Side-chain replacements in a minibinder against the iron donor protein CyaY

A binder at this site on CyaY, an iron donor protein from Pseudomonadota, had to cover an exposed stretch of β-sheet on which nonpolar side chains lay among charged and polar ones. The chemical problem was to bury the former without depriving the latter of water or a hydrogen-bonding partner. All structures and outcomes below were computed from a structural model, and remain plausible predictions that no experiment has checked.

The target sequence was: MDDKQFFIIIRKTFSALEHCIDQWNIKHDLVIDINTEANVFEIEFENLKKIILNSQPPMHELWMASELGAYHFSYDLEKNVWEDTRGNGSFEDIFFRDSIRLSGIDFVIESLNIY

The starting minibinder, of 64 residues, was: MSLADLSPEERRKALRAFGEFVIEEIEYLERHYGDKLSDEEFEQQIESILKFAFYWFKSFLDLQ

Backbone model:
Amino acid sequence: MDDKQFFIIIRKTFSALEHCIDQWNIKHDLVIDINTEANVFEIEFENLKKIILNSQPPMHELWMASELGAYHFSYDLEKNVWEDTRGNGSFEDIFFRDSIRLSGIDFVIESLNIY
Amino acid sequence: MSLADLSPEERRKALRAFGEFVIEEIEYLERHYGDKLSDEEFEQQIESILKFAFYWFKSFLDLQ
Repeated sequence: MDDKQFFIIIRKTFSALEHCIDQWNIKHDLVIDINTEANVFEIEFENLKKIILNSQPPMHELWMASELGAYHFSYDLEKNVWEDTRGNGSFEDIFFRDSIRLSGIDFVIESLNIY
Repeated sequence: MSLADLSPEERRKALRAFGEFVIEEIEYLERHYGDKLSDEEFEQQIESILKFAFYWFKSFLDLQ
């Protein structure tokens, strides 16, 4: 994967997350806040808990952190999936799991469709 | 909320969590990319790790 492909996939990932959060706000009547700066994407739930996402261009990785832990994802171009480099699962699964754990809200789960 | 607003115990816990986060991320970088990055790229990634850890740490302060 070259740098151009990486930036396209990161942009698609952050766009999919914005859509996901917008849908959660509508469906659950919430005000989850999103803040984006360059390669950082921050999500703040109503209870003030956060998920921080950061792109890491030299490594072609997506990093995610919260009070629950930190994860490092590499993109599998054949499966079209961000996978944890330590074998903990997909970004999508961990993101949904941790969003529910952090917020305490049983969000409606739909695929992020990162292609 | 700032570090100054925390009790001594809360502040020590927050600083420990920050330090442990930074150490874990640097160890990941070294283990997986220590032989794959130029010296300049490695130094840039240390800076990126510190920024990432600080964003995470601000989240911690907001919860204290």

The binder presented two helices to the site. From the first, Phe21 lay against target Ala65 and Ala70, Glu25 hydrogen-bonded to target His72, and Tyr28 and Tyr33 both hydrogen-bonded to target Glu61. From the second, Ile49 and Phe52 rested on target Trp63, and Asp62 formed a salt bridge with target Lys50. Every replacement was made in the binder, and each mutant was built from and compared with the reference, the best design up to that point, initially the starting sequence.

Glu24Asp left predicted affinity essentially unchanged. Neither residue at this first-helix position held a lasting contact with the target, so shortening the side chain while keeping its charge had little to disturb.

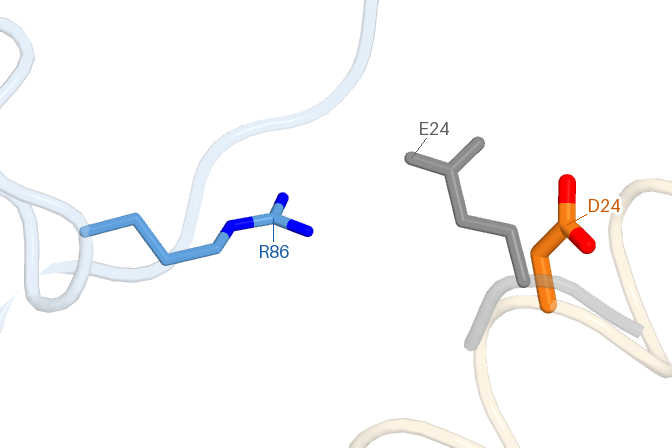
Glu24Asp near target Arg86, with the old side chain in gray, the new one in orange and target residues in blue. Dashes in these pictures mark polar contacts in a single prediction; the text follows the consensus of the predictions, so the two can differ.

Ile49Asp, in the second helix, underperformed in silico. Isoleucine had lain against target Trp63, whereas the mutant could not be placed on the target with confidence. A carboxylate is costly to strip of water and probably made a poor substitute for hydrocarbon beside the indole ring.

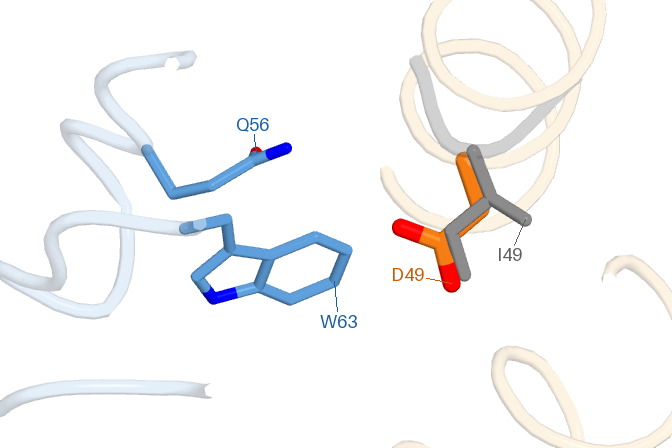
Ile49Asp with target Gln56 and Trp63.

Predicted affinity decreased when Glu25Asp and Phe52Tyr were combined, and no reliable binding geometry emerged. Glu25 had bonded to target His72, and Phe52 had covered target Ile52, Asn54, Trp63, Met64 and Ala65. The shorter acid may have fallen short of its partner, or the added hydroxyl may have suited that enclosed setting poorly; the two effects could not be separated.

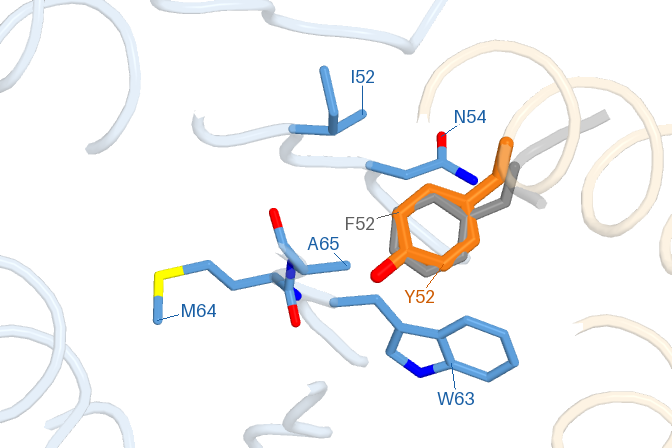
Phe52Tyr with target Ile52, Asn54, Trp63, Met64 and Ala65.

Glu25Gly performed about as well as the reference in silico and was not retained. Glycine gave up the hydrogen bond to target His72 and only grazed target Trp63, while binder Phe52 gained a contact with target Leu53. The bond to the histidine therefore appeared dispensable.

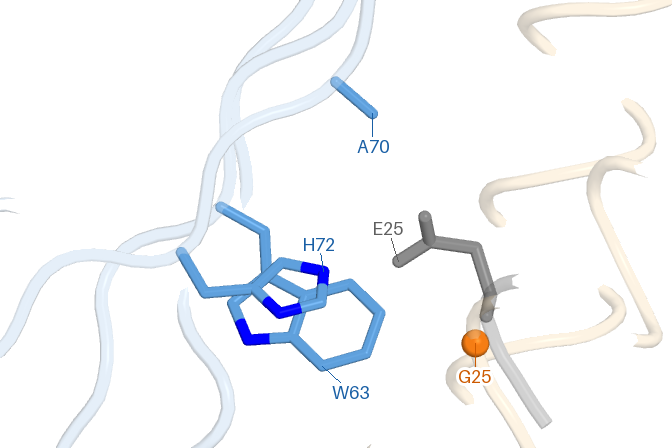
Glu25Gly with target Trp63, Ala70 and His72.

The mutant carrying Ile49Arg and Asp62Tyr showed decreased predicted affinity, and its position on the target was uncertain. It placed a charge where isoleucine had met target Trp63, as the earlier aspartate had done. It also removed the acid that paired with target Lys50, although that acid had been close to the like-charged target Glu44. Either replacement could have been responsible.

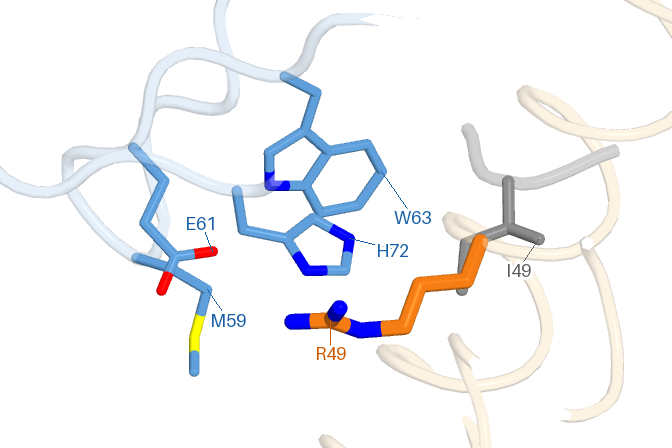
Ile49Arg with target Met59, Glu61, Trp63 and His72.

With Tyr55Ala, predicted affinity increased, and this mutant became the reference. The tyrosine, in the second helix, had hydrogen-bonded to target Glu37 and leaned on target Val40. Alanine kept only the valine contact, and binder Phe52 now reached target Leu53. Removing the bulky ring may have let the helix settle better on the sheet, outweighing the loss of a hydrogen bond.

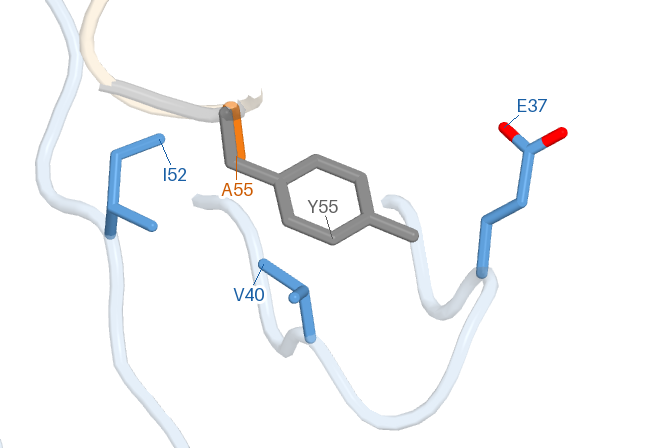
Tyr55Ala with target Glu37, Val40 and Ile52.

Gln44Glu made no appreciable difference to predicted affinity. Neither the amide nor the acid engaged the target persistently from this second-helix position, and the accompanying loss of contact between binder Ala55 and target Val40 carried no evident cost.

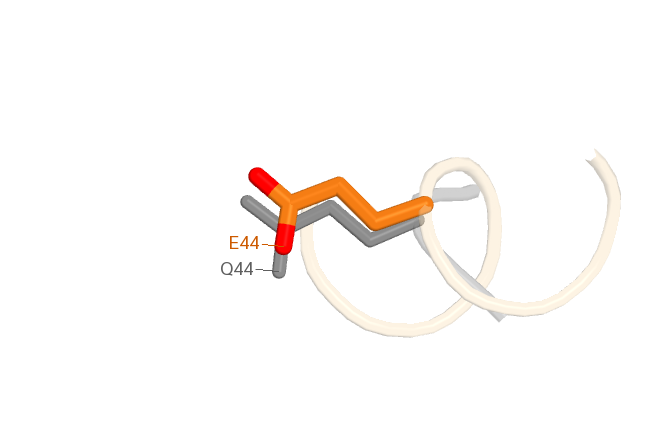
Gln44Glu, with no target residue near enough to be drawn.

Together, Ser48Asn and Phe52Met underperformed in silico. In the reference, Ser48 had hydrogen-bonded to target Gln56 and Phe52 had spanned the sheet around target Trp63. The mutant gave no trustworthy model of the complex, so the decrease could not be traced to either position.

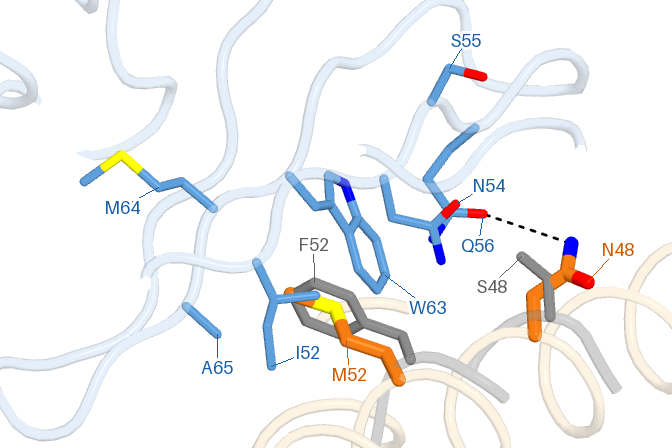
Phe52Met and Ser48Asn with nearby target residues, including Asn54, Gln56 and Trp63.

Phe52Met alone also decreased predicted affinity. Methionine still met target Trp63, Met64 and Ala65, but no longer reached Ile52, Leu53 or Asn54 on the neighbouring strand. Binder Glu25 also lost a contact with target Trp63, Ala55 left target Val40, and the salt bridge from Asp62 to target Lys50 disappeared. A flexible chain seemed less able than a flat ring to seat the helix.

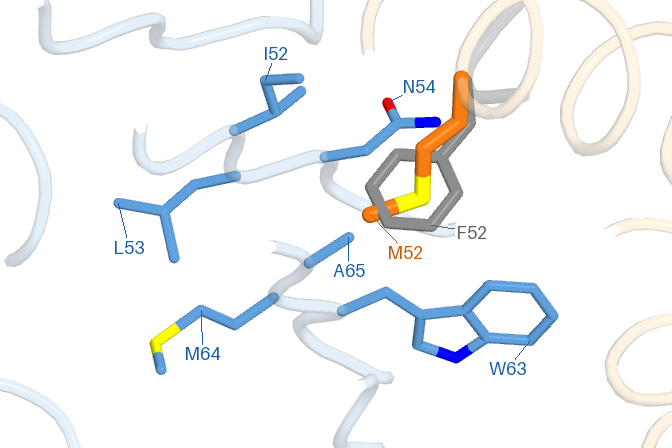
Phe52Met with target Ile52, Leu53, Asn54, Trp63, Met64 and Ala65.

Pairing Gln44Glu with Phe52Met gave a mutant that underperformed in silico. Glu44 remained clear of the target, and binder Ala55 again lost target Val40. This time methionine kept all the partners of phenylalanine except target Leu53. Since Gln44Glu alone had been neutral, methionine was the likelier cause, suggesting that touching the same residues did not amount to fitting them equally well.

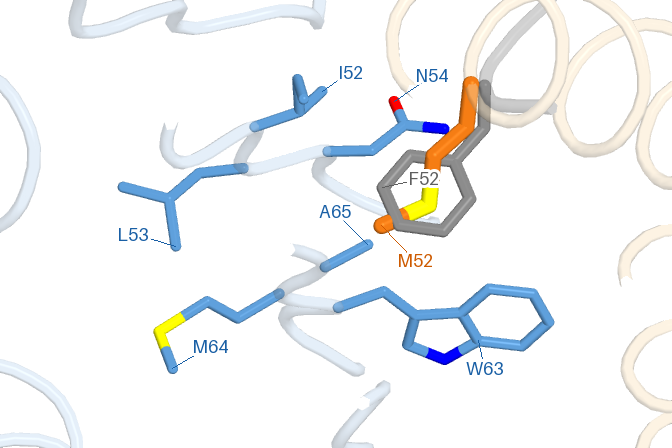
Phe52Met in the double mutant, with target Ile52, Leu53, Asn54, Trp63, Met64 and Ala65.

A decrease in predicted affinity followed Phe52Leu, for which the model found no dependable placement. Leucine is nonpolar, but it is smaller than phenylalanine and branched rather than flat. Taken with methionine, it implied that hydrophobicity alone was insufficient on the patch around target Trp63.

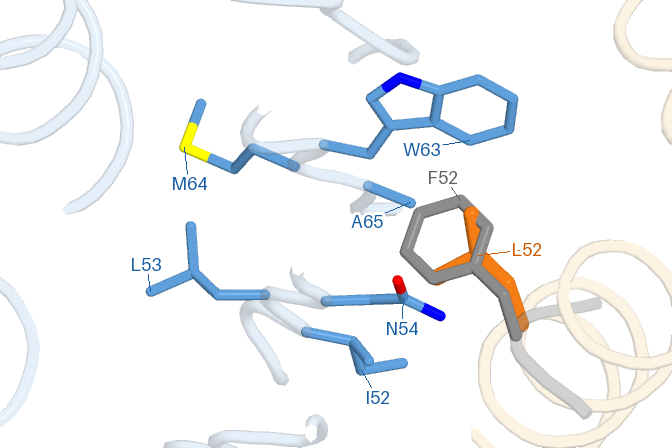
Phe52Leu with target Ile52, Leu53, Asn54, Trp63, Met64 and Ala65.

The combination of Glu25Gln and Ser48Asn outperformed the reference in silico and replaced it. Gln25 preserved both contacts of the glutamate, resting on target Trp63 and bonding to target His72, but without the charge. Asn48 exchanged the serine's hydrogen bond to target Gln56 for glancing contacts with target Asn54, Gln56 and Pro57, and binder Ala55 gained target Ile52. A neutral amide may have been easier to bury beside the tryptophan, but neither replacement was tested alone and the gain belonged to the pair.

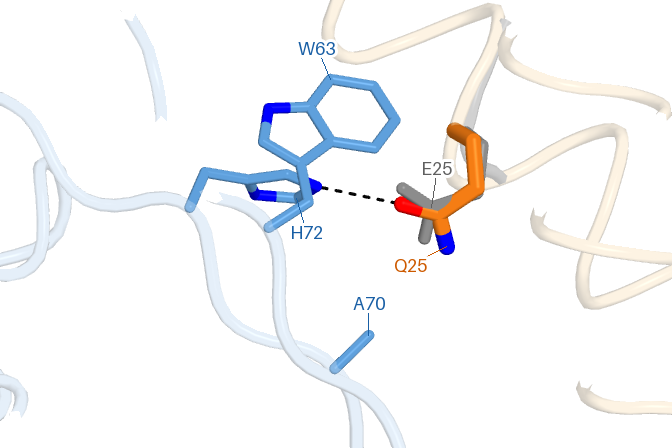
Glu25Gln with target Trp63, Ala70 and His72.

On this background, Gln44Glu left predicted affinity about level and was not adopted. The glutamate now lay against target Pro58, where glutamine had made no persistent contact, but this addition brought no discernible benefit.

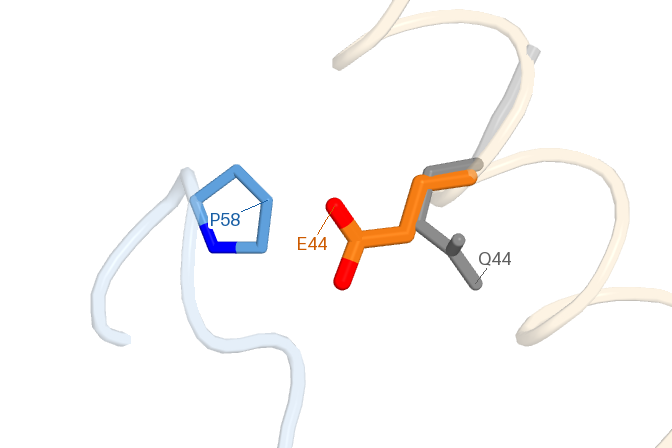
Gln44Glu with target Pro58.

Gln45Ala increased predicted affinity greatly and was carried forward as the reference. In the second helix, glutamine had hydrogen-bonded to target Gln56 while lying against target Pro58 and Met59. Alanine gave up the bond and kept both nonpolar contacts. A methyl group presumably fitted this short target helix without the cost of immobilising and dehydrating a long polar chain, and alanine also favours helical structure.

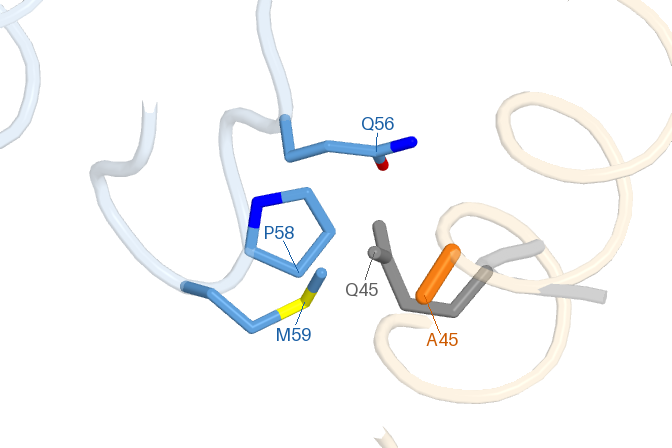
Gln45Ala with target Gln56, Pro58 and Met59.

Predicted affinity decreased sharply with Phe21Trp. Tryptophan met the same target residues as phenylalanine, Ala65 and Ala70, but contacts changed elsewhere: binder Ala45 lost target Met59, binder Ala55 lost target Ile52, and binder Arg31 approached the like-charged target Arg86. The larger ring may have acted as a wedge, shifting the binder across the site.

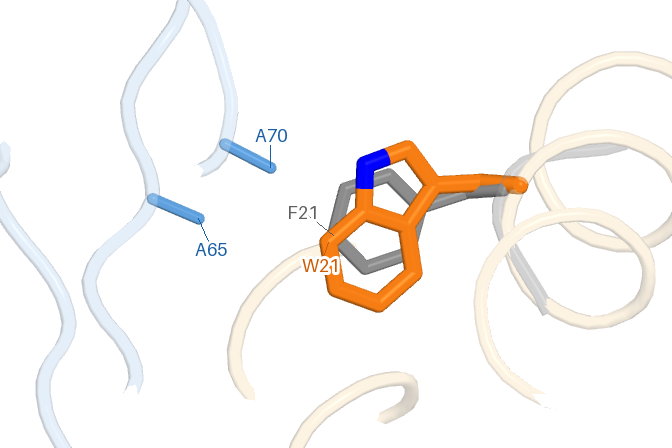
Phe21Trp with target Ala65 and Ala70.

For Leu61Val, performance in silico was about that of the reference. This position near the end of the second helix made no sustained contact with the target in either form, consistent with its indifference to a smaller side chain.

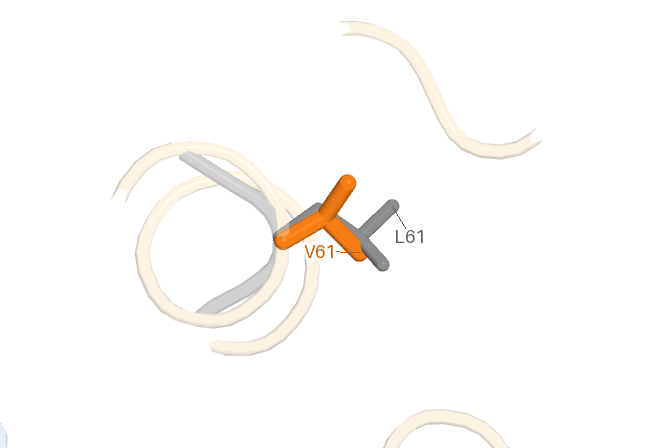
Leu61Val, with no target residue near enough to be drawn.

Leu29Met combined with Ala45Arg underperformed in silico. Methionine, in the first helix, kept the contact that leucine had made with target Met59, whereas arginine retained target Pro58 but lost Met59. The return of a long polar chain to position 45 was the more plausible cause, although it was not isolated.

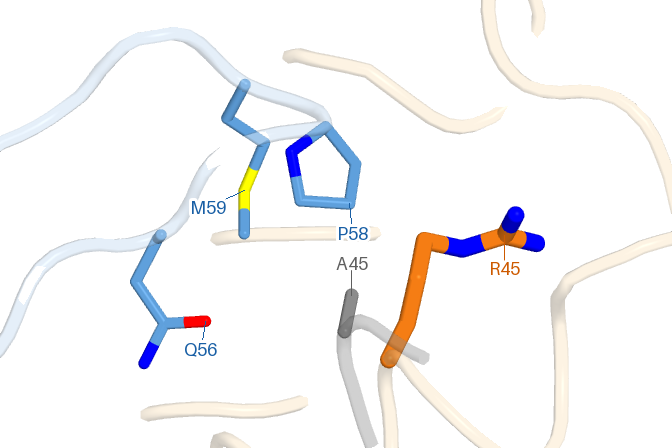
Ala45Arg with target Gln56, Pro58 and Met59.

The best design overall was thus the Gln45Ala mutant, which also carried Tyr55Ala, Glu25Gln and Ser48Asn. It outperformed the starting design by a wide margin in silico, and its interface was modelled with confidence.

Its sequence was: MSLADLSPEERRKALRAFGEFVIEQIEYLERHYGDKLSDEEFEQAIENILKFAFAWFKSFLDLQ

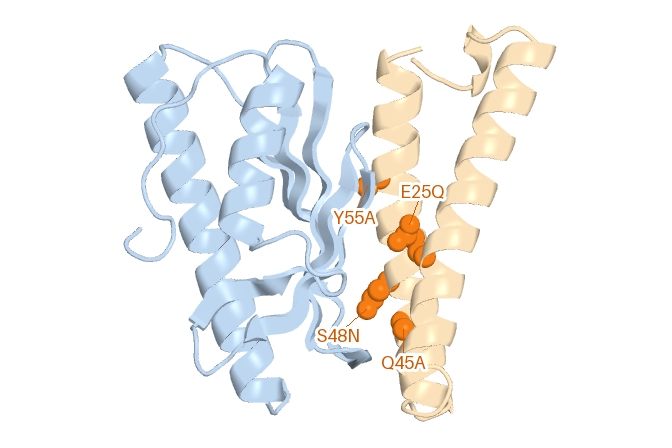
The final complex, with the target in pale blue, the binder in pale orange and the side chains that differ from the start as orange spheres.

The predictions favoured a nonpolar centre of closely matched shape, with binder Phe52 across the sheet, Ile49 on target Trp63 and Phe21 over target Ala65 and Ala70. Alanine was preferred at binder position 45, against target Pro58 and Met59, and at position 55, against target Ile52, even though each cost a hydrogen bond. Gln25 and Asn48 were favoured as a pair, the latter finally making a backbone hydrogen bond with target Asn54. Binder Tyr28 and Tyr33 on target Glu61, Leu29 on target Met59 and Asp62 on target Lys50 completed the main contacts, but none was varied alone. Binder positions 24, 44 and 61 tolerated conservative replacements. The predictions argued against charge at binder position 49, aliphatic substitutes for the ring at 52, a larger ring at 21, and long or bulky polar side chains at 45 and 55.